Q: What surface does this nanobody cover on its target, a VOC family protein from Actinomycetes?

The target sequence is: MASRHRTPRGPEVVLSTGASSALLVIYTERLDACHDFYCGLGLELVREQHGSGPVHYAVELAGGMVLELYPARPGHATGRLRLGFTVPASDRFRGGEHRLSDPDGRVVVVEVIEGP

The starting nanobody is: QVQLVESGGGLVQAGDSLRLSCAASGRTISDYDMGWFRQALGKEREFVAVISALDGSTYYTDSVKGRFTISRDNAKNTVYLQMNSLKPEDTAVYYCARWSVGLTEDIDILRWVDYWGQGTQVTVSS

Modelled complex:
Amino acid sequence: MASRHRTPRGPEVVLSTGASSALLVIYTERLDACHDFYCGLGLELVREQHGSGPVHYAVELAGGMVLELYPARPGHATGRLRLGFTVPASDRFRGGEHRLSDPDGRVVVVEVIEGP
Amino acid sequence: QVQLVESGGGLVQAGDSLRLSCAASGRTISDYDMGWFRQALGKEREFVAVISALDGSTYYTDSVKGRFTISRDNAKNTVYLQMNSLKPEDTAVYYCARWSVGLTEDIDILRWVDYWGQGTQVTVSS
Repeated sequence: MASRHRTPRGPEVVLSTGASSALLVIYTERLDACHDFYCGLGLELVREQHGSGPVHYAVELAGGMVLELYPARPGHATGRLRLGFTVPASDRFRGGEHRLSDPDGRVVVVEVIEGP
Repeated sequence: QVQLVESGGGLVQAGDSLRLSCAASGRTISDYDMGWFRQALGKEREFVAVISALDGSTYYTDSVKGRFTISRDNAKNTVYLQMNSLKPEDTAVYYCARWSVGLTEDIDILRWVDYWGQGTQVTVSS
């Protein structure tokens, strides 16, 4: 096993307990393009609308975190992010790590898990 | 779902002008970087021009700079390539391209094209 981890004080790795990621919302002025981009990673973002609120897109990732894309007012988009996803191999994604930019210039790193 | 359809190609003489159109259907083009590639017989497909969705800035391959102009009309959901002072070496099939990946200097722009058009032939005779 190639161990790449922070070495905590003491004899064992210390992991956060009792906390986990539940929701990430990205606001964008380029909703259709962002939807296409994140779906192109294999994230099947589904169209939703709650009451009289705006149309948006959502997907639940492995591990339970929900990723959402929402329309933003001009100048009120989510700013700079660096996001990482691990995805299964596909025709578009083969082998290794891919460093991409989403339509708004956010850094998106994709690590591909190859099957047998 | 999304289709890109090029038109405006043809046979012309050196020095002539042509305007290529790329009509998009399915989604509007306003959010997407759009561009043109070309492929001459027996050669690899090469980048020609791109127009940014973010700020409308344009970039051209050196061999067409000053002669070709890319533009877009979001109301008509159409991208154009104005080709002036055509030369025999511009002879190729011209393809419209769309990206949902943000274009940076380090990205392989050919690999990350989302959708291609069917192509339109431009032939420039001497």

A: It covers a helix bearing the target's Asp32, Ala33, Asp36 and Phe37, plus a loop-and-strand patch including Arg92, Phe93, Leu100 and Ser101. Numbering runs sequentially along each chain, not by an antibody scheme. Every structure, and every gain, loss or tie, is computed rather than measured.

Q: Is the p.Arg27Lys design predicted to bind worse than the starting nanobody?

A: No, it is equivalent, so the start remains the current lead. In CDR1, lysine keeps arginine's salt bridge to target Asp36 but loses its contacts with target Asp32, suggesting the charge matters most.

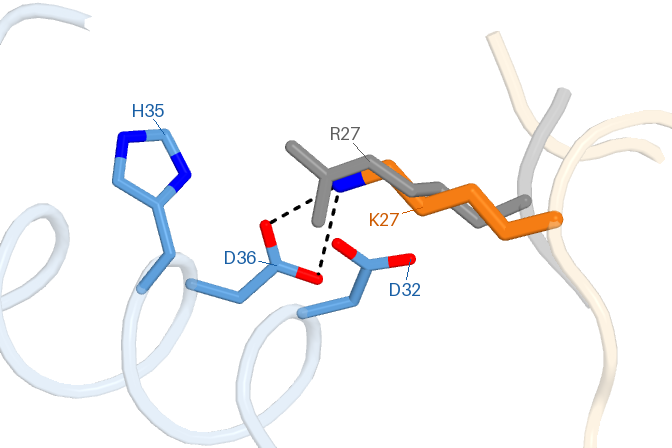
Binder p.Arg27Lys near target Asp32 and Asp36, with the old side chain gray, the new orange and the target blue. The close-ups each come from a single predicted structure, whose polar contacts are dashed; only those that persist from model to model count as bonds in the text.

Q: Is p.Asp31Glu a predicted upgrade?

A: Yes, and it becomes the current lead. This CDR1 aspartate rests against target Arg30. Glutamate also reaches target Asp32 and hydrogen-bonds to the backbone of Asp32 and Ala33, while binder Tyr32 gains contact with Asp32. The extra reach apparently outweighs the like charge nearby.

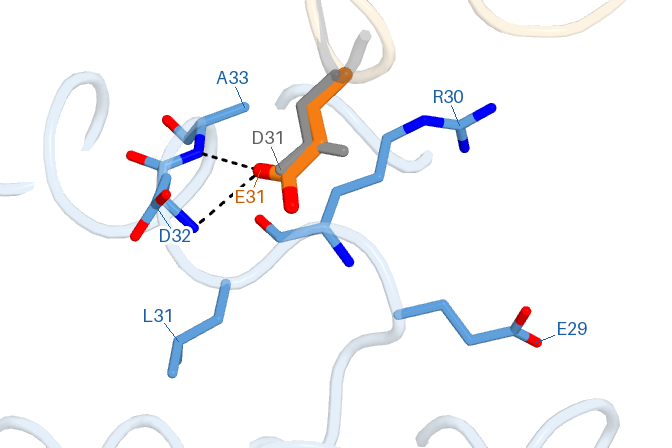
Binder p.Asp31Glu with target Arg30, Asp32 and Ala33.

Q: What does p.Ala53Gly + p.Gly102Val + p.Trp112Leu do to predicted affinity?

A: It reduces it sharply, leaving no reliable docking. In the current lead, binder Ala53 (CDR2) and Gly102 (CDR3) hydrogen-bond through their backbones to target Arg30 and Ser101, respectively. Binder Trp112 (CDR3) lies against target Arg92, Phe93 and Leu100. No single replacement can be blamed.

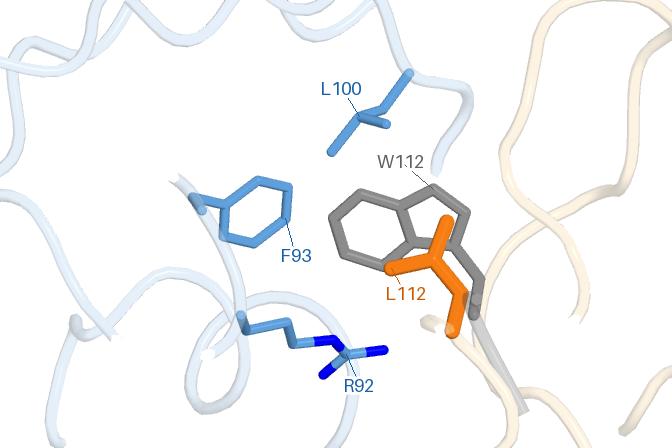
Binder p.Trp112Leu with target Arg92, Phe93 and Leu100.

Q: Does p.Arg111Leu reduce predicted binding?

A: No, it increases it, and is carried forward. This CDR3 arginine hydrogen-bonds to target Arg92's backbone. Leucine nestles against Arg92, and the backbones of binder Leu111 and Val113 both bond to it, though binder Arg27 loses target Asp32. Removing a positive charge beside another plausibly helps.

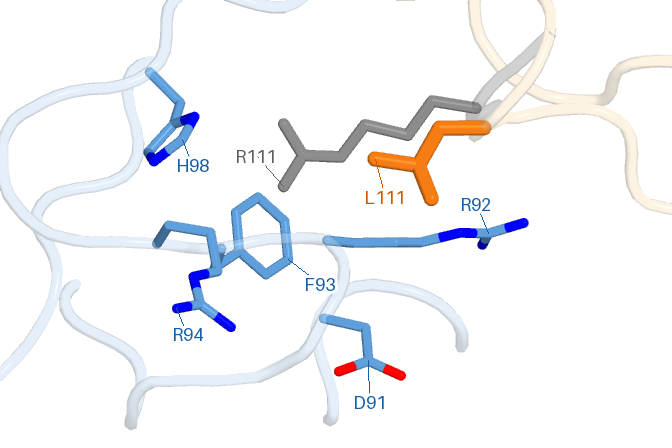
Binder p.Arg111Leu with target Asp91, Arg92 and Phe93.

Q: What is the predicted effect of p.Asp33Ser?

A: Negative. Neither residue at this CDR1 position steadily touches the target. Binder Val113 loses its bond to target Arg92, hinting at an indirect effect.

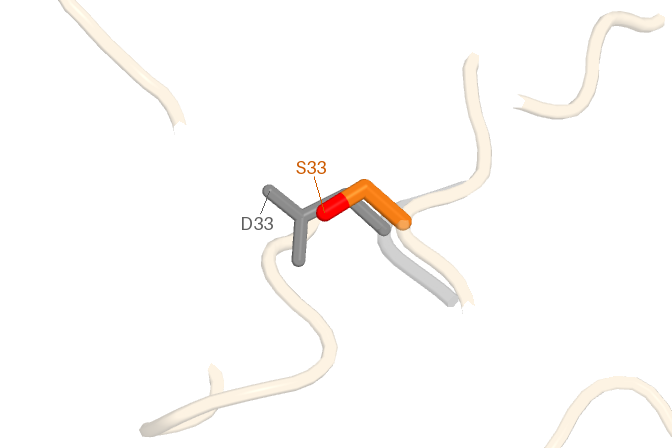
Binder p.Asp33Ser, with no target residue close enough to draw.

Q: Is p.Ser100Gly predicted to bind worse than the current lead?

A: Yes, far worse, with no trustworthy complex. This CDR3 serine sits against the target helix at Asp36 and Phe37. Glycine may both leave a gap and loosen the loop.

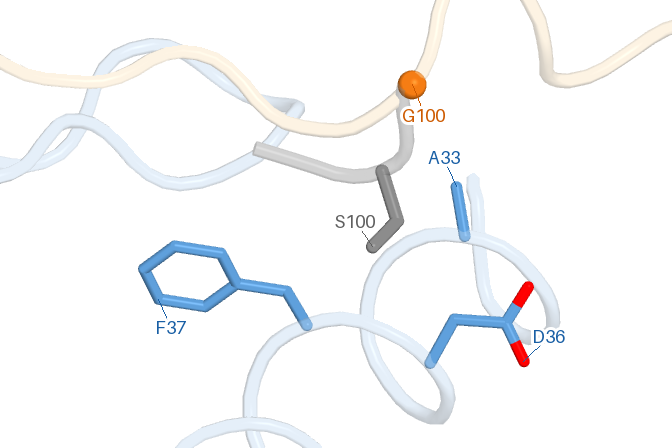
Binder p.Ser100Gly with target Ala33, Asp36 and Phe37.

Q: Do the predictions make p.Gly102Gln an upgrade?

A: No, a downgrade. Glutamine keeps glycine's backbone bond to target Ser101 and adds side-chain contact there, so the contacts don't explain the decline.

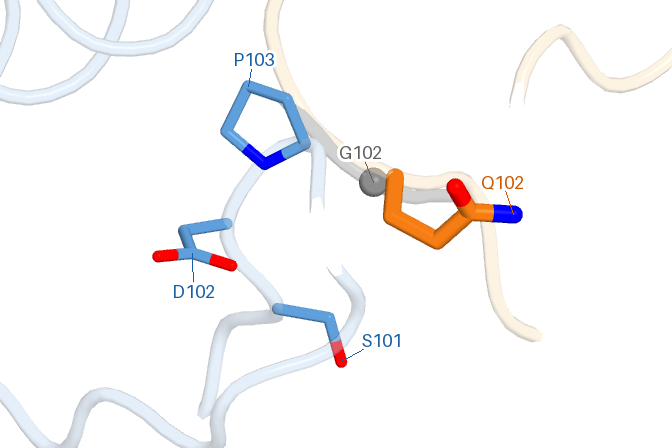
Binder p.Gly102Gln with target Ser101, Asp102 and Pro103.

Q: What does p.Leu111Glu do to modelled affinity?

A: It reduces it. Despite its opposite charge, glutamate only grazes target Arg92, without leucine's packing or backbone bond. Binder Val113 also loses Arg92, and binder Ser100 loses target Phe37. A nonpolar side chain seems to suit this spot better than either charge.

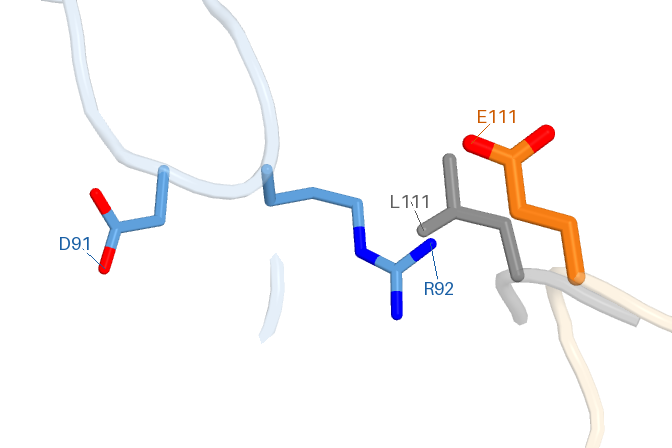
Binder p.Leu111Glu with target Asp91 and Arg92.

Q: Does p.Glu31Met + p.Tyr32Glu + p.Val101Tyr reduce predicted binding?

A: Yes, drastically, and no convincing fit emerges. Methionine cannot reproduce binder Glu31's hydrogen bonds. Binder Tyr32, which bonds to target Asp36, becomes an acid facing acids, and binder Val101 in CDR3 grows bulky beside target Phe37. Any of these could be responsible.

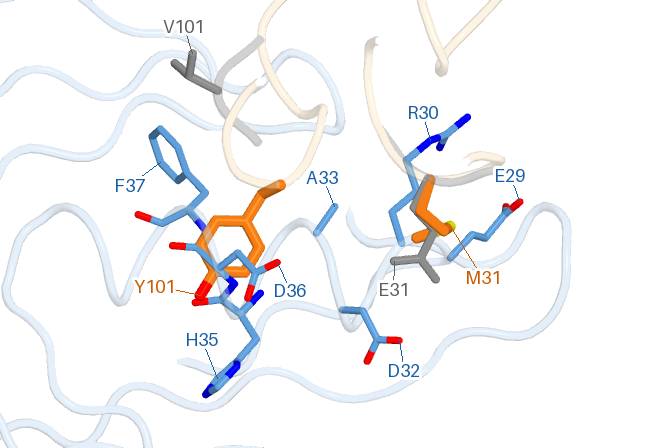
Binder p.Glu31Met and p.Val101Tyr, laid onto the earlier design's pose, with target Arg30, Asp32, Asp36 and Phe37.

Q: What is the computed effect of p.Val113Leu on binding?

A: Strongly negative, with no dependable placement on the target. This CDR3 valine bonds to target Arg92 only through its backbone, so the contacts don't explain it. Its branched shape may support the loop.

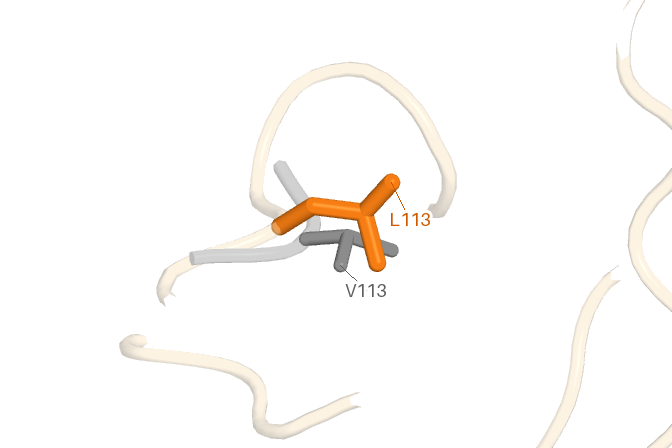
Binder p.Val113Leu, with no target residue close enough to draw.

Q: Is p.Ala53Pro expected to bind worse than the current lead?

A: No, it is equivalent, and is not kept. Proline only brushes target Arg30, without alanine's backbone bond, and binder Leu54 loses target Asp104. Binder Arg27 regains target Asp32. These CDR2 contacts look dispensable.

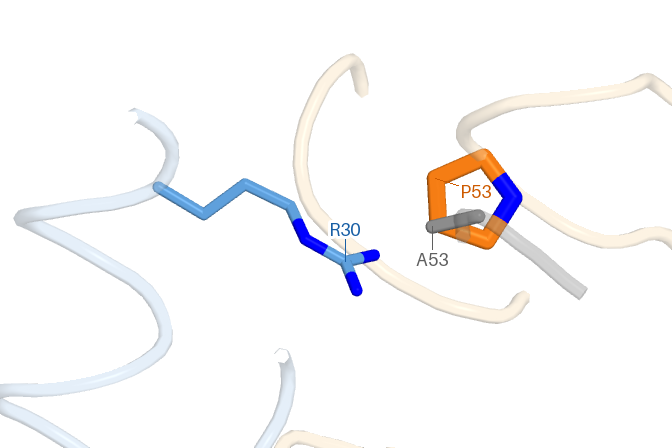
Binder p.Ala53Pro with target Arg30.

Q: Is p.Glu31Met + p.Val101Gln + p.Trp112Leu a predicted upgrade?

A: No, a severe downgrade, without a credible complex. It removes binder Glu31's hydrogen-bonding group, puts a polar side chain by target Phe37, and shrinks the residue covering target Phe93 and Leu100. Their separate costs are unknown.

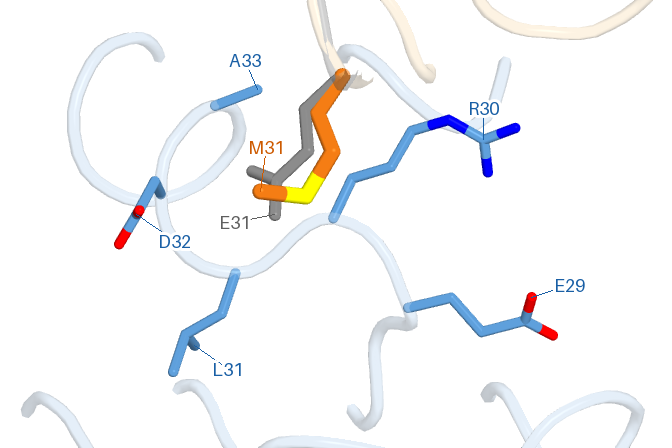
Binder p.Glu31Met, laid onto the earlier design's pose, with target Arg30, Asp32 and Ala33.

Q: What does p.Asp33Ser + p.Leu103Ile + p.Leu110Glu do to predicted affinity?

A: It raises it, and all three join the current lead. None of these positions, one in CDR1 and two in CDR3, steadily touches the target before or after. Binder Asp114 gains a salt bridge to target Arg92, and binder Arg27 regains target Asp32, perhaps through altered loop shape. Since p.Asp33Ser alone is unfavorable, context appears to matter, but no replacement can take individual credit.

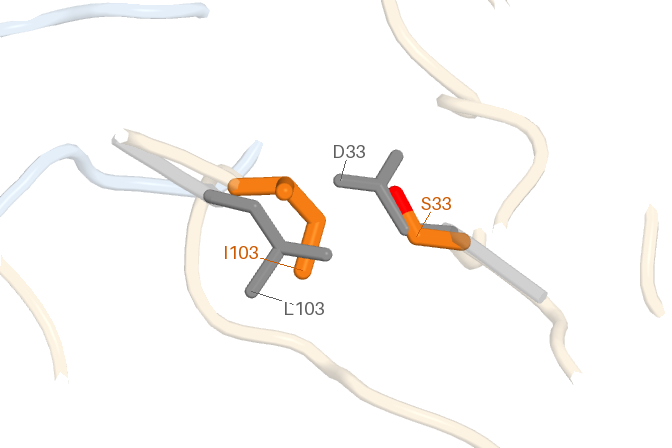
Binder p.Asp33Ser and p.Leu103Ile, with no target residue close enough to draw.

Q: Does p.Ser100Ala reduce modelled binding?

A: No, binding holds, and the current lead stays. Alanine keeps serine's contact with target Asp36 and Phe37, though not Ala33. Binder Asp114 loses its salt bridge and sits near the like-charged target Asp36. Set beside glycine, this suggests a small side chain is needed, but not a hydroxyl.

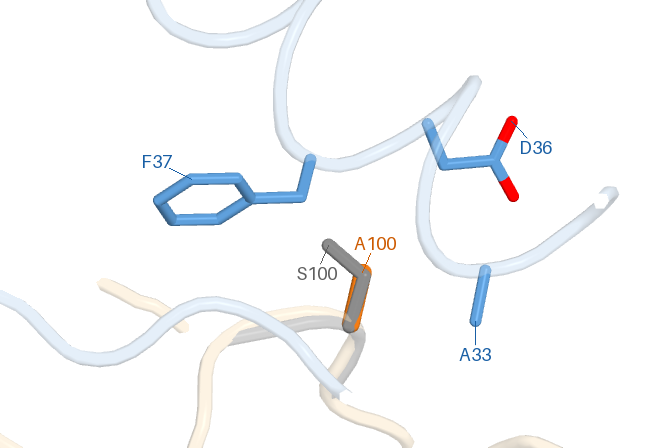
Binder p.Ser100Ala with target Ala33, Asp36 and Phe37.

Q: What is the predicted effect of p.Tyr32Phe?

A: Neutral, so tyrosine stays. The ring still lies against target Asp32 and Ala33, and simple contact replaces the hydrogen bond to Asp36. Binder Glu31 gains a bond to target Leu31's backbone. The ring seems more important than its hydroxyl.

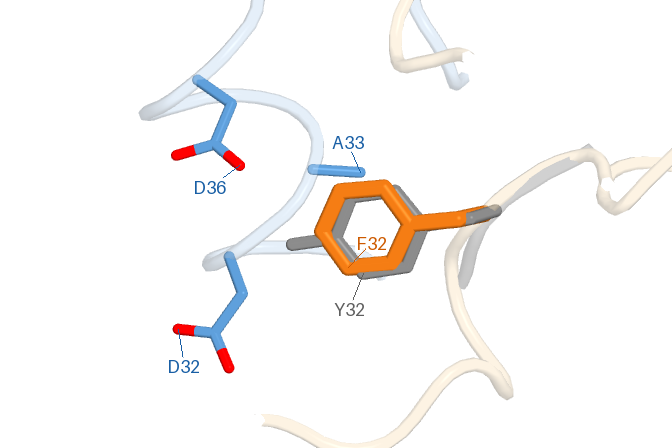
Binder p.Tyr32Phe with target Asp32, Ala33 and Asp36.

Q: Is p.Arg27His + p.Trp112Gln + p.Asp114Glu predicted to bind worse than the current lead?

A: Yes, much worse, with no reliable arrangement. Mostly uncharged histidine replaces a salt-bridge partner of target Asp36, glutamine replaces the ring against target Phe93, and the acid paired with target Arg92 lengthens. The effects cannot be separated.

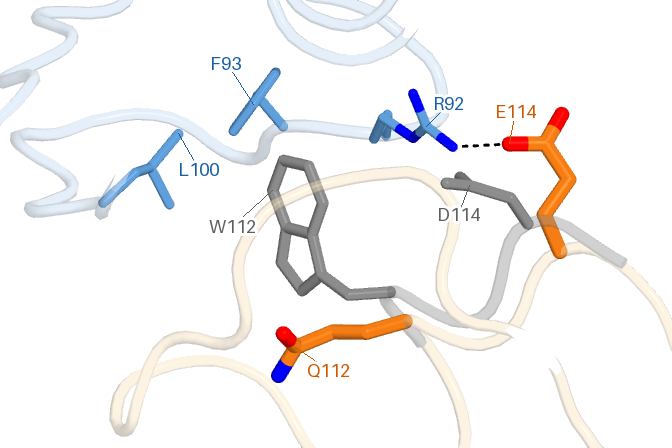
Binder p.Trp112Gln and p.Asp114Glu with target Arg92, Phe93 and Leu100.

Q: Is p.Trp112Asp an upgrade in the predictions?

A: No, a steep downgrade, and no credible docking remains. This isolates binder Trp112, whose broad ring covers target Arg92, Phe93 and Leu100. A small acid presumably cannot cover that largely nonpolar patch, consistent with the losses in designs carrying leucine or glutamine here.

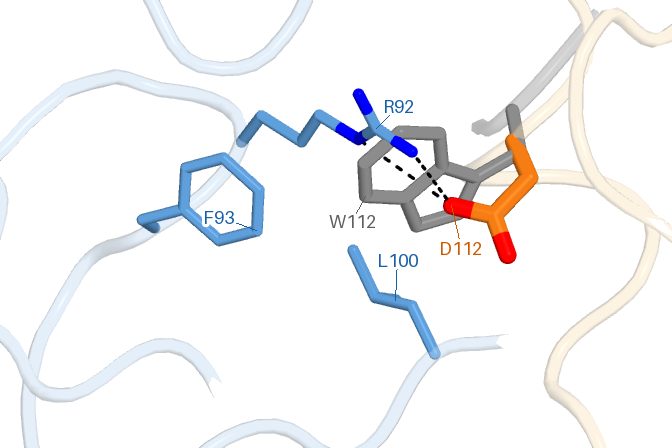
Binder p.Trp112Asp with target Arg92, Phe93 and Leu100.

Q: What does p.Gly102Asn do to expected affinity?

A: It leaves it about the same, so glycine stays. Asparagine keeps the backbone bond to target Ser101 and adds packing and another hydrogen bond there. It may fit more easily than the longer glutamine, but the extra contact brings no clear gain.

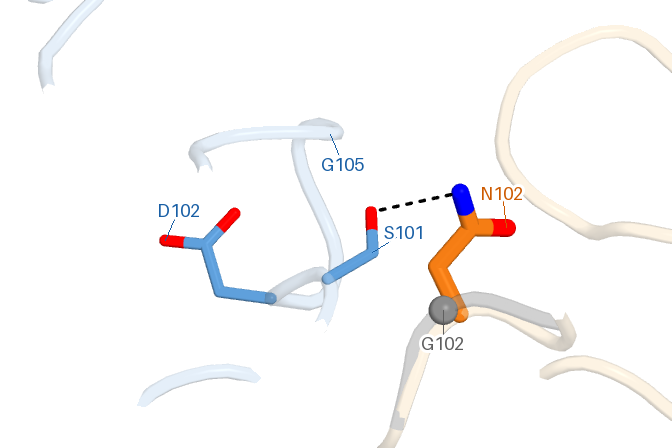
Binder p.Gly102Asn with target Ser101, Asp102 and Gly105.

Q: Which design is best overall?

A: The one carrying p.Asp31Glu + p.Asp33Ser + p.Leu103Ile + p.Leu110Glu + p.Arg111Leu. It is predicted to bind far better than the start, with moderate confidence in the modelled interface.

Its sequence is: QVQLVESGGGLVQAGDSLRLSCAASGRTISEYSMGWFRQALGKEREFVAVISALDGSTYYTDSVKGRFTISRDNAKNTVYLQMNSLKPEDTAVYYCARWSVGITEDIDIELWVDYWGQGTQVTVSS

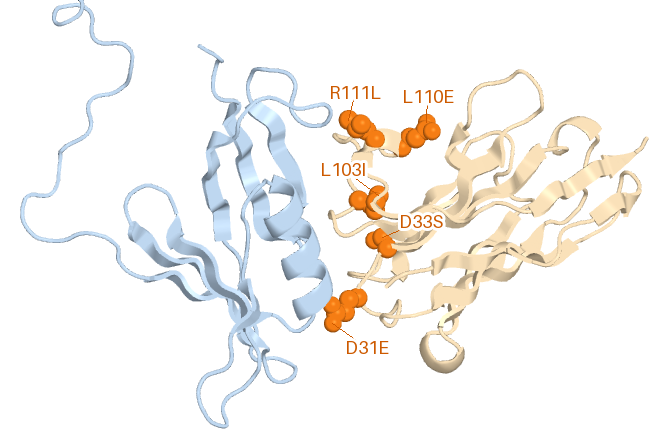
The final complex, with the target pale blue, the binder pale orange and side chains that differ from the start as orange spheres.

Q: What does this target want from a binder?

A: Along the helix, the predictions favor binder Glu31 reaching the target backbone, an aromatic ring at binder position 32, and positive charge facing target Asp36. Arginine or lysine at binder position 27 supplies that charge, alongside binder Arg98, which is never varied. Against target Phe37, they favor serine or alanine at binder position 100, beside Val101, which is changed only in combinations.

At the patch around target Arg92, Phe93 and Leu100, they favor binder Leu111, Trp112 and Val113, with Asp114 offering a salt bridge. Glycine or asparagine at binder position 102 suits the backbone pairing with target Ser101. Binder Ser33, Ile103 and Glu110 are supported only as a set.

The predictions argue against binder glycine at 100, glutamine at 102, a charge at 111, leucine at 113, and giving up the tryptophan at 112.